Antibody mutations at the surface of an ankyrin repeat protein

The target is an ankyrin repeat domain-containing protein from Actinomycetaceae, possibly a single domain of it, with this sequence: MRKTLPDDIKEILVSGDVEAVAEAVKNCEIGAYLRSEYGKPKLLHLLCSQELVEFLVARGEDINCRNERGQTPIHCRVKQRRPDLIPGLLAPWRRYQCPR

The site spans helices and neighboring loops, mixing charged side chains with hydrophobic patches. The binder is an antibody Fv that starts as: VH: EVKLHQSGAELVNPGASVKISCKAPGYTFKYALVEWVKQRPGHGLEWIGEIDRVLDKKNYNEKFKDKATFTADTSSNTAYMQLSSLTSDDSAVYYCAKTPVDYWGQGTTVTVSS VL: DIELTQSPSSMYASLGERVTITCKASQDVGNRLNWFQQKPGKSPKTLIYHASNLQDGVPSRFSGSGSGQDYSLIISSLEFEDMGIYYCLQFYSKPYTFGGGTKLELK

In silico complex, binder last:
């Protein structure tokens, strides 16, 4: 299992395609990081849709994981100037239910 | 909180097979790996394996690879485990759980008659 | 396979007491460790995931700590309803493995 994410993972995340992301990381450890980015961010530190957040947490990624700088995903959303995405990280996510 | 729902108890003859179902209310299995766990009195908890519904991939504990078979039905949001060639050692409570063994089903008791 | 050794295997504690249960892994499991509670005749209930995250609906008196090979479940002030068997699980490396359990009984 790889400890590092594919170098193009950010482009794949932007697509929002859950199956494409799953395929891209299928050989990666839980908690794999992007080597090419400052602070060695993990998947949840990188900007992704709420659907992808739900997917990654359901597959075992830690919603409170820390990168090399000690930052959590919530901290990164503040620095990314996307506080609108923080509510999806704050609620203890109910991975067995999805609102319609 | 909301539990995974498993099929009912099974009383079966040695050499038979049994198929246990695991269903979540709502949408919980769309992205989850479904884990299967065995519990016998005095033997604790044993991980049988998992099914990845997104990649259609199965990972078995080597101990159970010739005993258990995982399948899933996407249309009914149900995962299954079939146990084959049953012996008295297979008498146990079997659980399903959402990845990474986060929420548990109520358990399915399998009793293999002697 | 990664072995998880829980200590103690059983214990007695009084209401209001601080209880610590440990789980030692045979190798570094990178905080991929969960804690469960099981009461007689019931399915396990997840308390802590990823070593330190409190599961929804679990009382705040429960907490998890540790890293590497050494992990702990802590009950800050024991309640009567906390009696049962506690298990750890590693999900760092397959096959996933459970600790042998810790039975917690009222003194």
């Amino acid at each position: 299992m790889r400890k590092t994410l594919p170098d193009d993972i950010k482009e794949i995340l932007v697509s929002g395609d859950v199956e494409a992301v799953a395929e891209a990381v299928k050989n990666c450890e839980i908690g794999a990081y992007l080597r090419s980015e400052y602070g060695k961010p993990k998947l949840l530190h990188l900007l992704c849709s709420q659907e992808l957040v739900e997917f990654l947490v359901a597959r075992g990624e830690d919603i409170n994981c820390r990168n090399e700088r000690g930052q959590t995903p919530i901290h990164c959303r503040v620095k990314q100037r996307r506080p609108d995405l923080i509510p999806g990280l704050l609620a203890p996510w109910r991975r067995y239910q999805c609102p319609r | 909180e909301v539990k995974l729902h498993q099929s009912g108890a099974e009383l079966v003859n040695p050499g038979a097979s049994v198929k246990i179902s695991c269903k979540a209310p709502g949408y919980t299995f769309k992205y989850a790996l479904v884990e299967w766990v065995k519990q016998r009195p005095g033997h604790g908890l044993e991980w049988i394996g998992e099914i990845d519904r997104v990649l259609d991939k199965k990972n078995y504990n080597e101990k159970f690879k010739d005993k258990a078979t995982f399948t899933a039905d996407t249309s009914s949001n149900t995962a299954y485990m079939q146990l084959s060639s049953l012996t008295s050692d297979d008498s146990a409570v079997y659980y399903c759980a959402k990845t990474p063994v986060d929420y548990w089903g109520q358990g399915t008791t399998v009793t293999v008659s002697s | 396979d990664i072995e998880l050794t829980q200590s103690p295997s059983s214990m007695y504690a009084s209401l209001g007491e601080r209880v610590t249960i440990t789980c030692k892994a045979s190798q570094d499991v990178g905080n991929r460790l969960n804690w469960f509670q099981q009461k007689p005749g019931k399915s396990p209930k997840t308390l802590i995931y990823h070593a330190s995250n409190l599961q929804d609906g679990v009382p705040s008196r429960f907490s998890g700590s540790g890293s590497g090979q050494d992990y702990s479940l802590i009950i800050s002030s024991l309640e009567f309803e906390d009696m049962g068997i506690y298990y750890c699980l590693q999900f760092y490396s397959k096959p996933y493995t459970f600790g042998g359990g810790t039975k917690l009984e009222l003194k």

Heavy and light chain residues carry the prefixes H: and L:, and target residues carry none. Numbering runs sequentially along each chain. All structures here are modelled, and every effect on binding is a computed judgment of the interface, with nothing measured. Each trial mutates the current lead, initially the starting design, and is compared with it.

H:Thr99 only grazes Ala58, as L:Tyr92 does Glu29. What comes of changing H:threonine 99 to aspartate and L:tyrosine 92 to arginine? The variant ranks lower and has no reliable predicted placement. Arginine would seem to suit Glu29, so the cost may lie in burying an aspartate, but the two mutations cannot be separated.

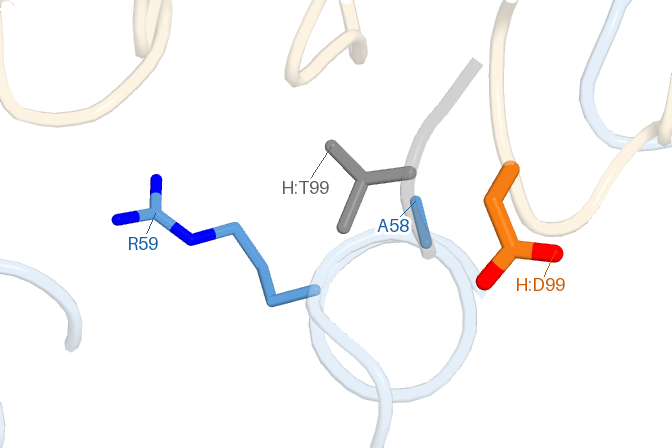
H:threonine 99 to aspartate is overlaid on the lead's pose near Ala58 and Arg59, with the old side chain gray, the new one orange and target residues blue. Dashes in these pictures mark polar contacts in a single prediction; the discussion ignores those that don't recur across predictions.

What about H:aspartate 102 to serine with H:tyrosine 103 to phenylalanine, in CDR-H3, where the aspartate has no stable target contact and the tyrosine brushes Trp93? The predicted effect is negative. The binding mode becomes uncertain, which such sparse contacts do not explain.

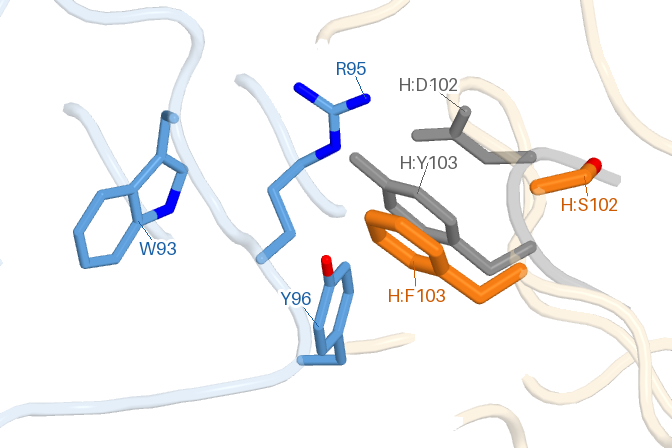
H:aspartate 102 to serine and H:tyrosine 103 to phenylalanine are overlaid near Trp93, Arg95 and Tyr96.

H:Asp52 in CDR-H2 forms a salt bridge with Arg59, while L:Arg32 in CDR-L1 lies against Ile30 and hydrogen bonds to its backbone. How does H:aspartate 52 to glutamate with L:arginine 32 to phenylalanine fare? It ranks lower, with no dependable pose. Glutamate's extra length may misalign the salt bridge, and phenylalanine's side chain cannot donate the hydrogen bond.

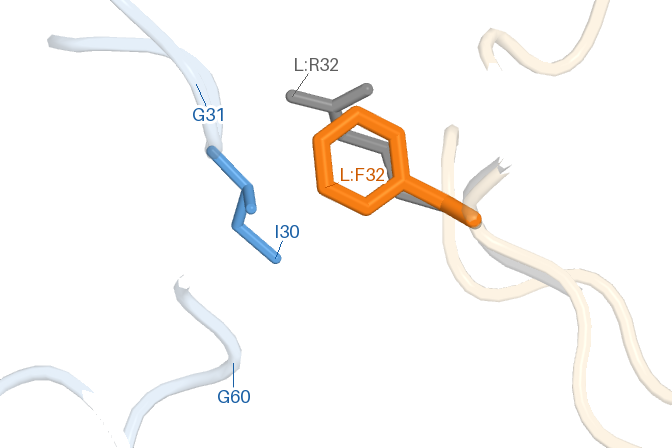
L:arginine 32 to phenylalanine is overlaid near Ile30, Gly31 and Gly60.

What if those same partners of Arg59 and Ile30 change by H:aspartate 52 to glutamate and L:arginine 32 to lysine? This also ranks lower, and its placement is unclear. Both charges are preserved, so geometry probably matters. The shared glutamate is a suspect, though it is never tested alone.

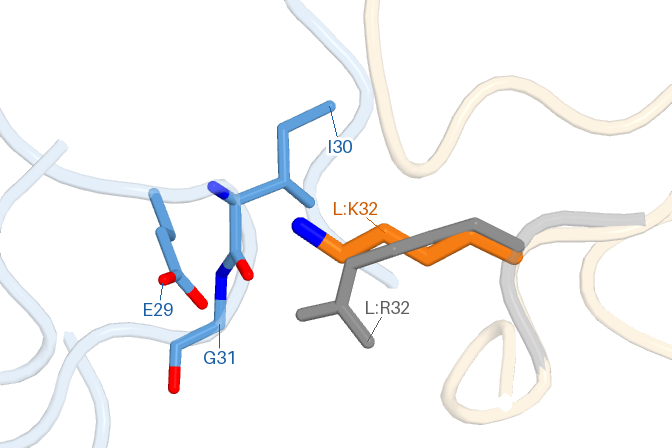
L:arginine 32 to lysine is overlaid near Glu29, Ile30 and Gly31.

H:Tyr27 lightly touches Tyr96 and Gln97, and the framework residue L:Tyr49 just reaches Ile63. What follows from H:tyrosine 27 to histidine and L:tyrosine 49 to arginine? The design ranks higher and becomes the current lead, carrying both mutations. Neither new residue holds a steady contact with the target, so direct contacts leave the gain unexplained.

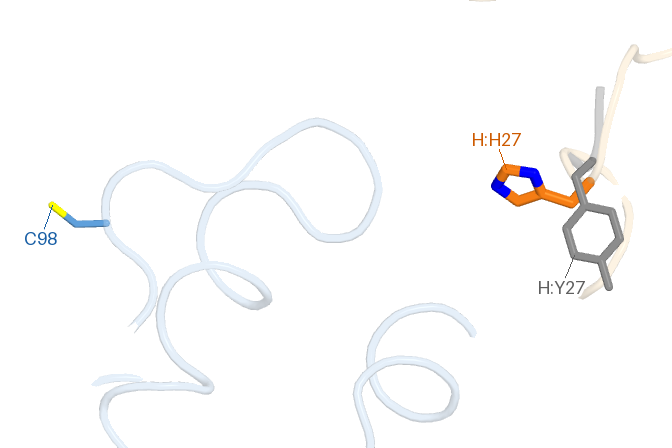
H:tyrosine 27 to histidine is shown near Cys98.

H:Tyr31 in CDR-H1 nestles against Val18, Glu51 and Phe55, hydrogen bonds to Glu51, and shares a backbone hydrogen bond with Arg59. What is the effect of H:tyrosine 31 to glutamate, together with H:tyrosine 103 to phenylalanine at the faint Trp93 contact? The predicted effect is strongly negative, and no clear pose emerges. Glutamate likely sacrifices the ring's packing while bringing a negative charge up to Glu51.

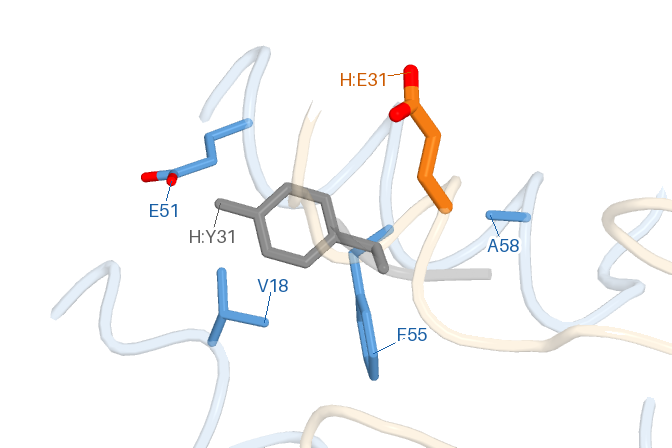
H:tyrosine 31 to glutamate is overlaid near Val18, Glu51 and Phe55.

H:Leu33 rests on Arg59, and L:His50 in CDR-L2 meets Asp62 while hydrogen bonding to the Gly60 backbone. Where does H:leucine 33 to aspartate with L:histidine 50 to tyrosine rank? Far lower, with its position on the target unresolved. Arg59 already has an acidic partner and may need leucine's nonpolar surface more than another charge. The larger tyrosine could also spoil the bond to Gly60.

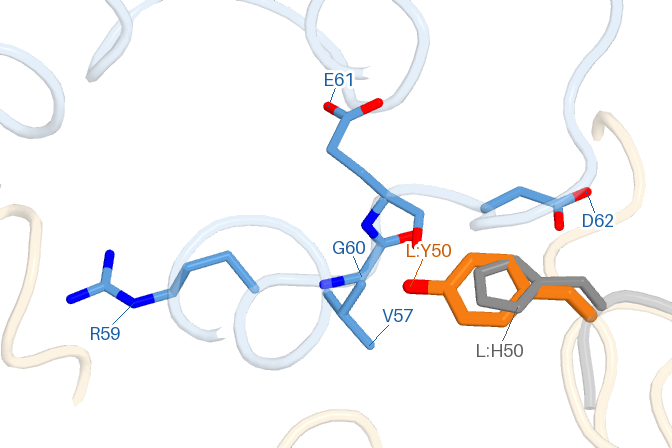
L:histidine 50 to tyrosine is overlaid near Gly60, Glu61 and Asp62.

H:Pro100 in CDR-H3 sits against Gly60, and L:Arg32 still holds Ile30. What happens with H:proline 100 to tyrosine and L:arginine 32 to phenylalanine? The variant ranks far lower and cannot be placed with confidence. Glycine allows a close approach, so a bulky ring may not fit where proline does, although the light chain mutation could contribute.

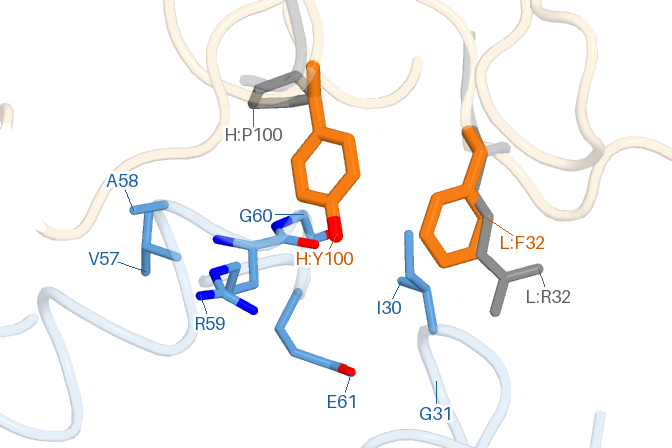
H:proline 100 to tyrosine and L:arginine 32 to phenylalanine are overlaid near Ile30, Arg59 and Gly60.

H:Ala32 skims Ala58, and L:Asp56 makes marginal contact with Trp93 and Arg94. How does the design respond to H:alanine 32 to proline and L:aspartate 56 to valine? The predicted effect is large and negative, leaving the complex ill defined. Proline may distort the loop between H:Tyr31 and H:Leu33, and valine removes a charge complementary to Arg94.

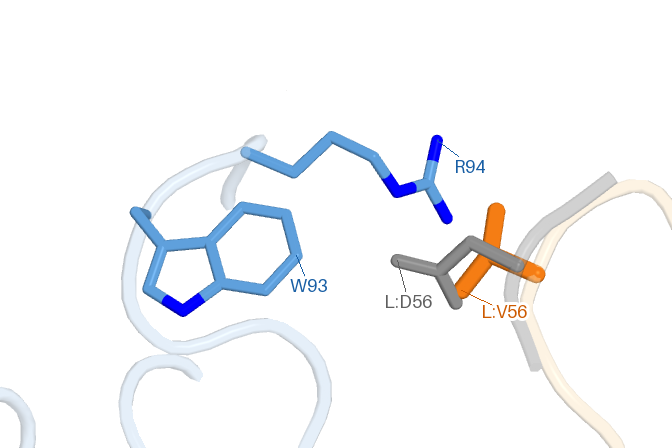
L:aspartate 56 to valine is overlaid near Trp93 and Arg94.

H:Lys30 forms a salt bridge with Glu51, next to where H:Tyr31 covers Val18 and Phe55. What do H:lysine 30 to arginine and H:tyrosine 31 to threonine do? Together they rank far lower, without a trustworthy pose. Arginine keeps the charge, whereas threonine is probably too short to cover the patch. Both replacements of H:Tyr31 thus point to a need for its ring, though neither isolates it.

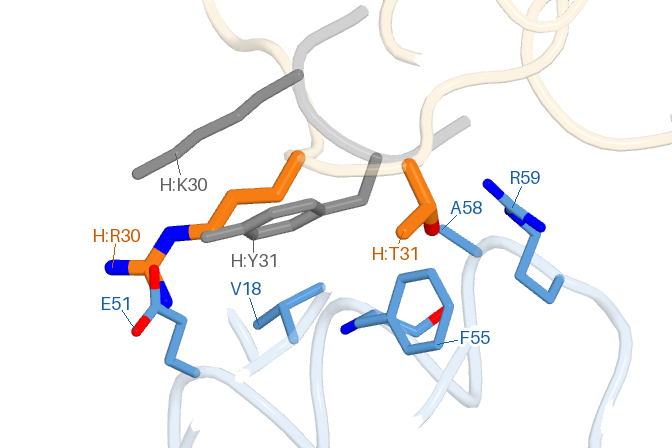
H:lysine 30 to arginine and H:tyrosine 31 to threonine are overlaid near Val18, Glu51 and Phe55.

What results from H:alanine 32 to tyrosine, at the slight Ala58 contact, with L:aspartate 56 to leucine, at the fringe of Trp93 and Arg94? The design ranks far lower, and its contacts cannot be assigned. As with proline and valine, the heavy chain site may have little tolerance for a change in shape, or the light chain site may prefer an acid.

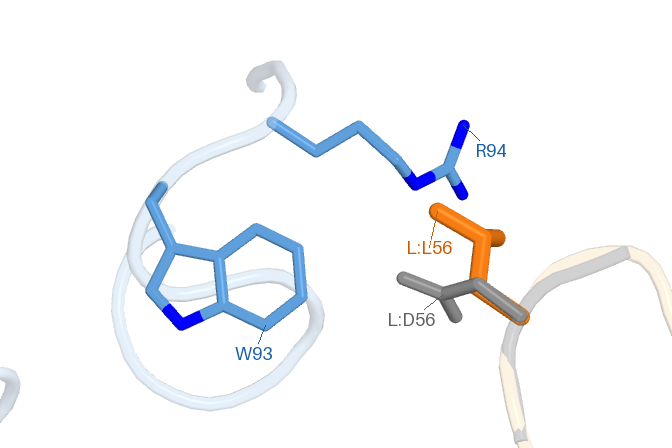
L:aspartate 56 to leucine is overlaid near Trp93 and Arg94.

H:Arg53 has no lasting target contact, while L:Arg32 engages Ile30 through packing and a backbone hydrogen bond. How do H:arginine 53 to methionine and L:arginine 32 to tyrosine turn out? The predicted effect is positive, and both enter the current lead. L:Tyr32 loses the hydrogen bond but lies across Ile30 and Gly31, and H:Met53 remains unengaged. Elsewhere, H:Leu55 gains packing with Glu23 and Lys26, and L:Tyr92 hydrogen bonds to Lys3. A flat ring plausibly suits the surface at Gly31. The earlier phenylalanine variants may have suffered from their companion mutations or from lacking the hydroxyl.

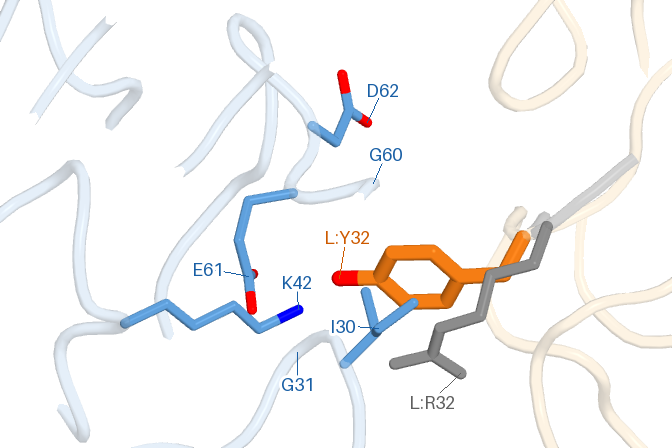
L:arginine 32 to tyrosine is shown near Ile30, Gly31 and Lys42.

With H:Asp52 paired to Arg59 and H:Tyr103 grazing Trp93, what comes of H:aspartate 52 to glycine and H:tyrosine 103 to leucine? The pair ranks far lower and yields no convincing complex. Loss of the salt bridge is the likeliest cause, consistent with the lower ranking of the glutamate variants.

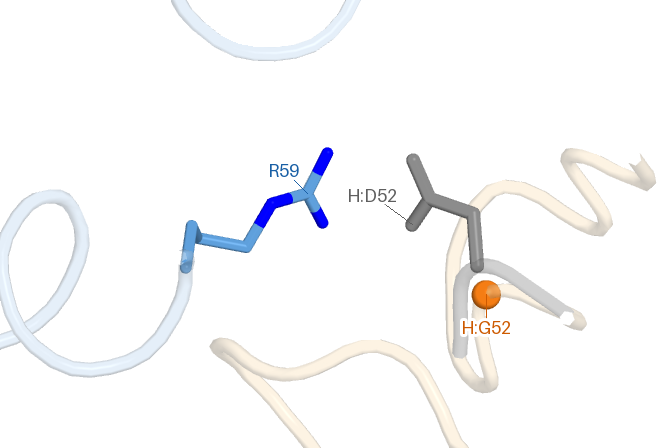
H:aspartate 52 to glycine is overlaid near Arg59.

H:Lys57 lies along Lys26, and L:Arg49 has no steady partner on the target. What about H:lysine 57 to glutamine with L:arginine 49 to tyrosine, which restores that starting residue? The predicted effect is sharply negative, and the pose is uncertain. Glutamine may pack less well than lysine's long hydrocarbon stem, or L:Arg49 may help indirectly, perhaps through its charge. The contacts do not settle which.

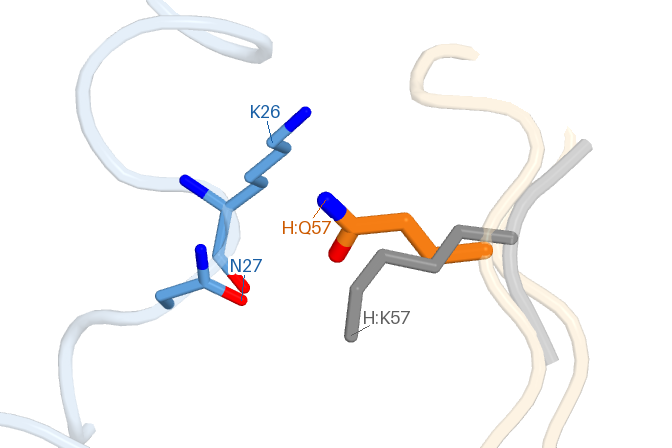
H:lysine 57 to glutamine is overlaid near Lys26 and Asn27.

H:Leu33 leans on Arg59, and L:Tyr32 covers Ile30 and Gly31. Where do H:leucine 33 to glutamate and L:tyrosine 32 to valine leave the design? It ranks far lower, with no settled orientation. An acid again seems a poor substitute for leucine, perhaps because it repels H:Asp52, and valine offers less packing surface than a ring.

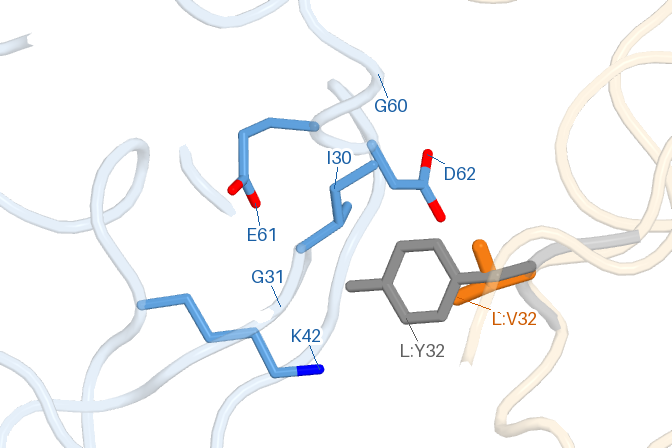
L:tyrosine 32 to valine is overlaid near Ile30 and Gly31.

H:Leu55 contacts Ala22, Glu23 and Lys26, and L:Asp56 now lies against Arg94 in a salt bridge. What is predicted for H:leucine 55 to proline and L:aspartate 56 to glutamate? The effect is strongly negative, with no reliable structure of the complex. Proline probably gives up leucine's reach and constrains CDR-H2, while the longer acid may shift the salt bridge.

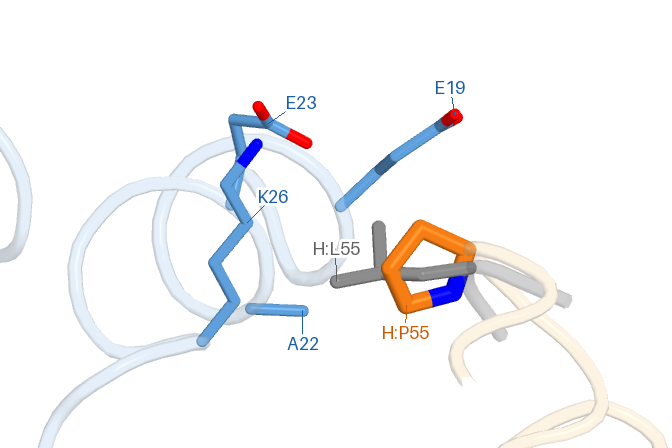
H:leucine 55 to proline is overlaid near Ala22, Glu23 and Lys26.

In the current lead, H:Thr99 presses on Arg59 and L:Tyr92 in CDR-L3 hydrogen bonds to Lys3. How do H:threonine 99 to glycine and L:tyrosine 92 to lysine compare? They rank higher, and both are kept. L:Lys92 trades the Lys3 bond for a salt bridge with Glu29, H:Gly99 just brushes Ala58, and H:Pro100 gains packing against Arg59. Charge pairing and extra room in CDR-H3 may both help. Arginine offered the same charge in the first trial, but with a different shape and alongside H:Asp99.

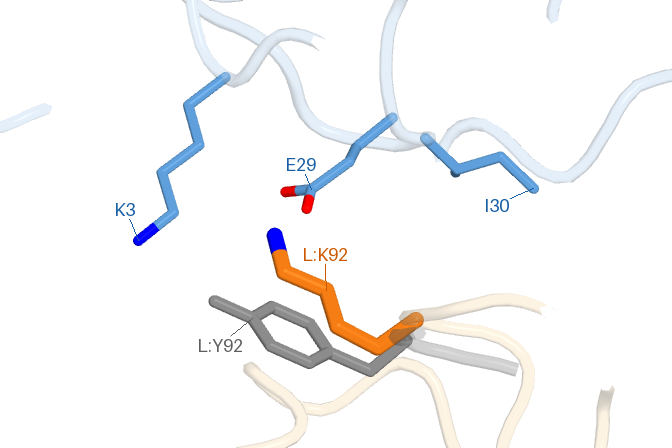
L:tyrosine 92 to lysine is shown near Lys3, Glu29 and Ile30.

H:Asp56 makes no consistent target contact, whereas L:Asn53 hydrogen bonds to Asp62 and Asn64. What follows from H:aspartate 56 to glycine and L:asparagine 53 to alanine? The predicted effect is positive, making this the current lead. Neither new residue steadily touches the target, but L:Lys92 adds a hydrogen bond to the Ile30 backbone. The asparagine's bonds may have offered little over bonds to water, and glycine may ease the CDR-H2 turn.

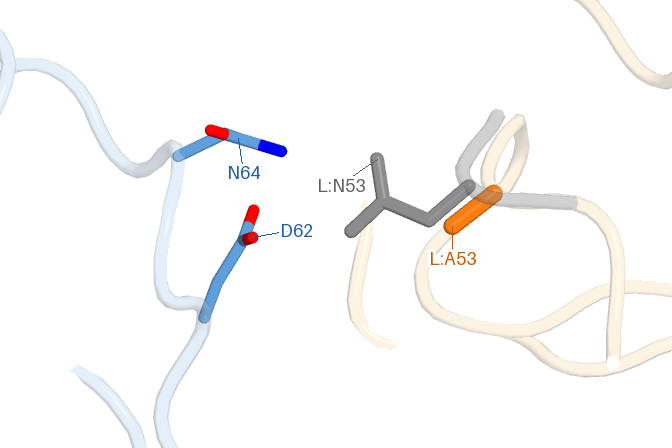
L:asparagine 53 to alanine is shown near Asp62 and Asn64.

This design is the best overall, ranking far higher than the start, with a confidently predicted interface. It carries H:His27, H:Met53, H:Gly56, H:Gly99, L:Tyr32, L:Arg49, L:Ala53 and L:Lys92, and reads: VH: EVKLHQSGAELVNPGASVKISCKAPGHTFKYALVEWVKQRPGHGLEWIGEIDMVLGKKNYNEKFKDKATFTADTSSNTAYMQLSSLTSDDSAVYYCAKGPVDYWGQGTTVTVSS VL: DIELTQSPSSMYASLGERVTITCKASQDVGNYLNWFQQKPGKSPKTLIRHASALQDGVPSRFSGSGSGQDYSLIISSLEFEDMGIYYCLQFKSKPYTFGGGTKLELK

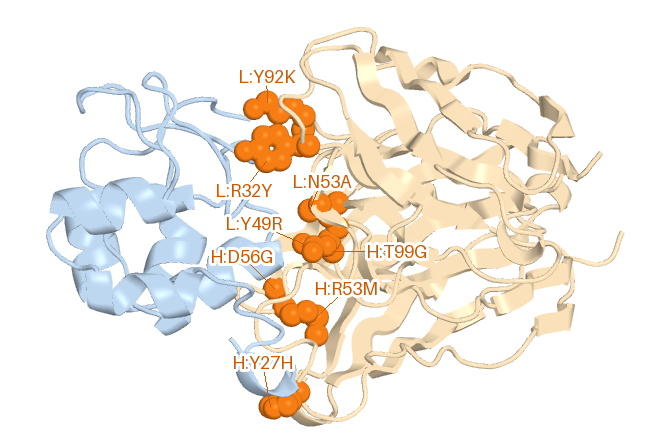
The final complex has the target in pale blue, the binder in pale orange and side chains that differ from the start as orange spheres.

Because the mutations come in pairs, preferences at single positions are inferences. On the target's helices, the predictions favor a tyrosine ring at H:31 over Val18, Glu51, Glu54 and Phe55, and a short acid at H:52 with nonpolar H:Leu33 around Arg59. H:Val54, H:Leu55 and H:Lys57 supply aliphatic packing from Glu19 to Lys26. On the loops, they favor compact H:Pro100 and hydrogen-bonding L:His50 at Gly60, aromatic L:Tyr32 and L:Phe91 around Ile30, lysine at L:92 for Glu29, and aspartate at L:56 for Arg94.

The predictions disfavor variants that put acids at H:31, H:33 or H:99, lengthen or remove the acids at H:52 and L:56, add bulk at H:32 or H:100, or place proline at H:32 or H:55. The hydrogen bonds of L:Asn53 appear dispensable, while the favored designs all keep close packing around Phe55, Arg59 and Ile30.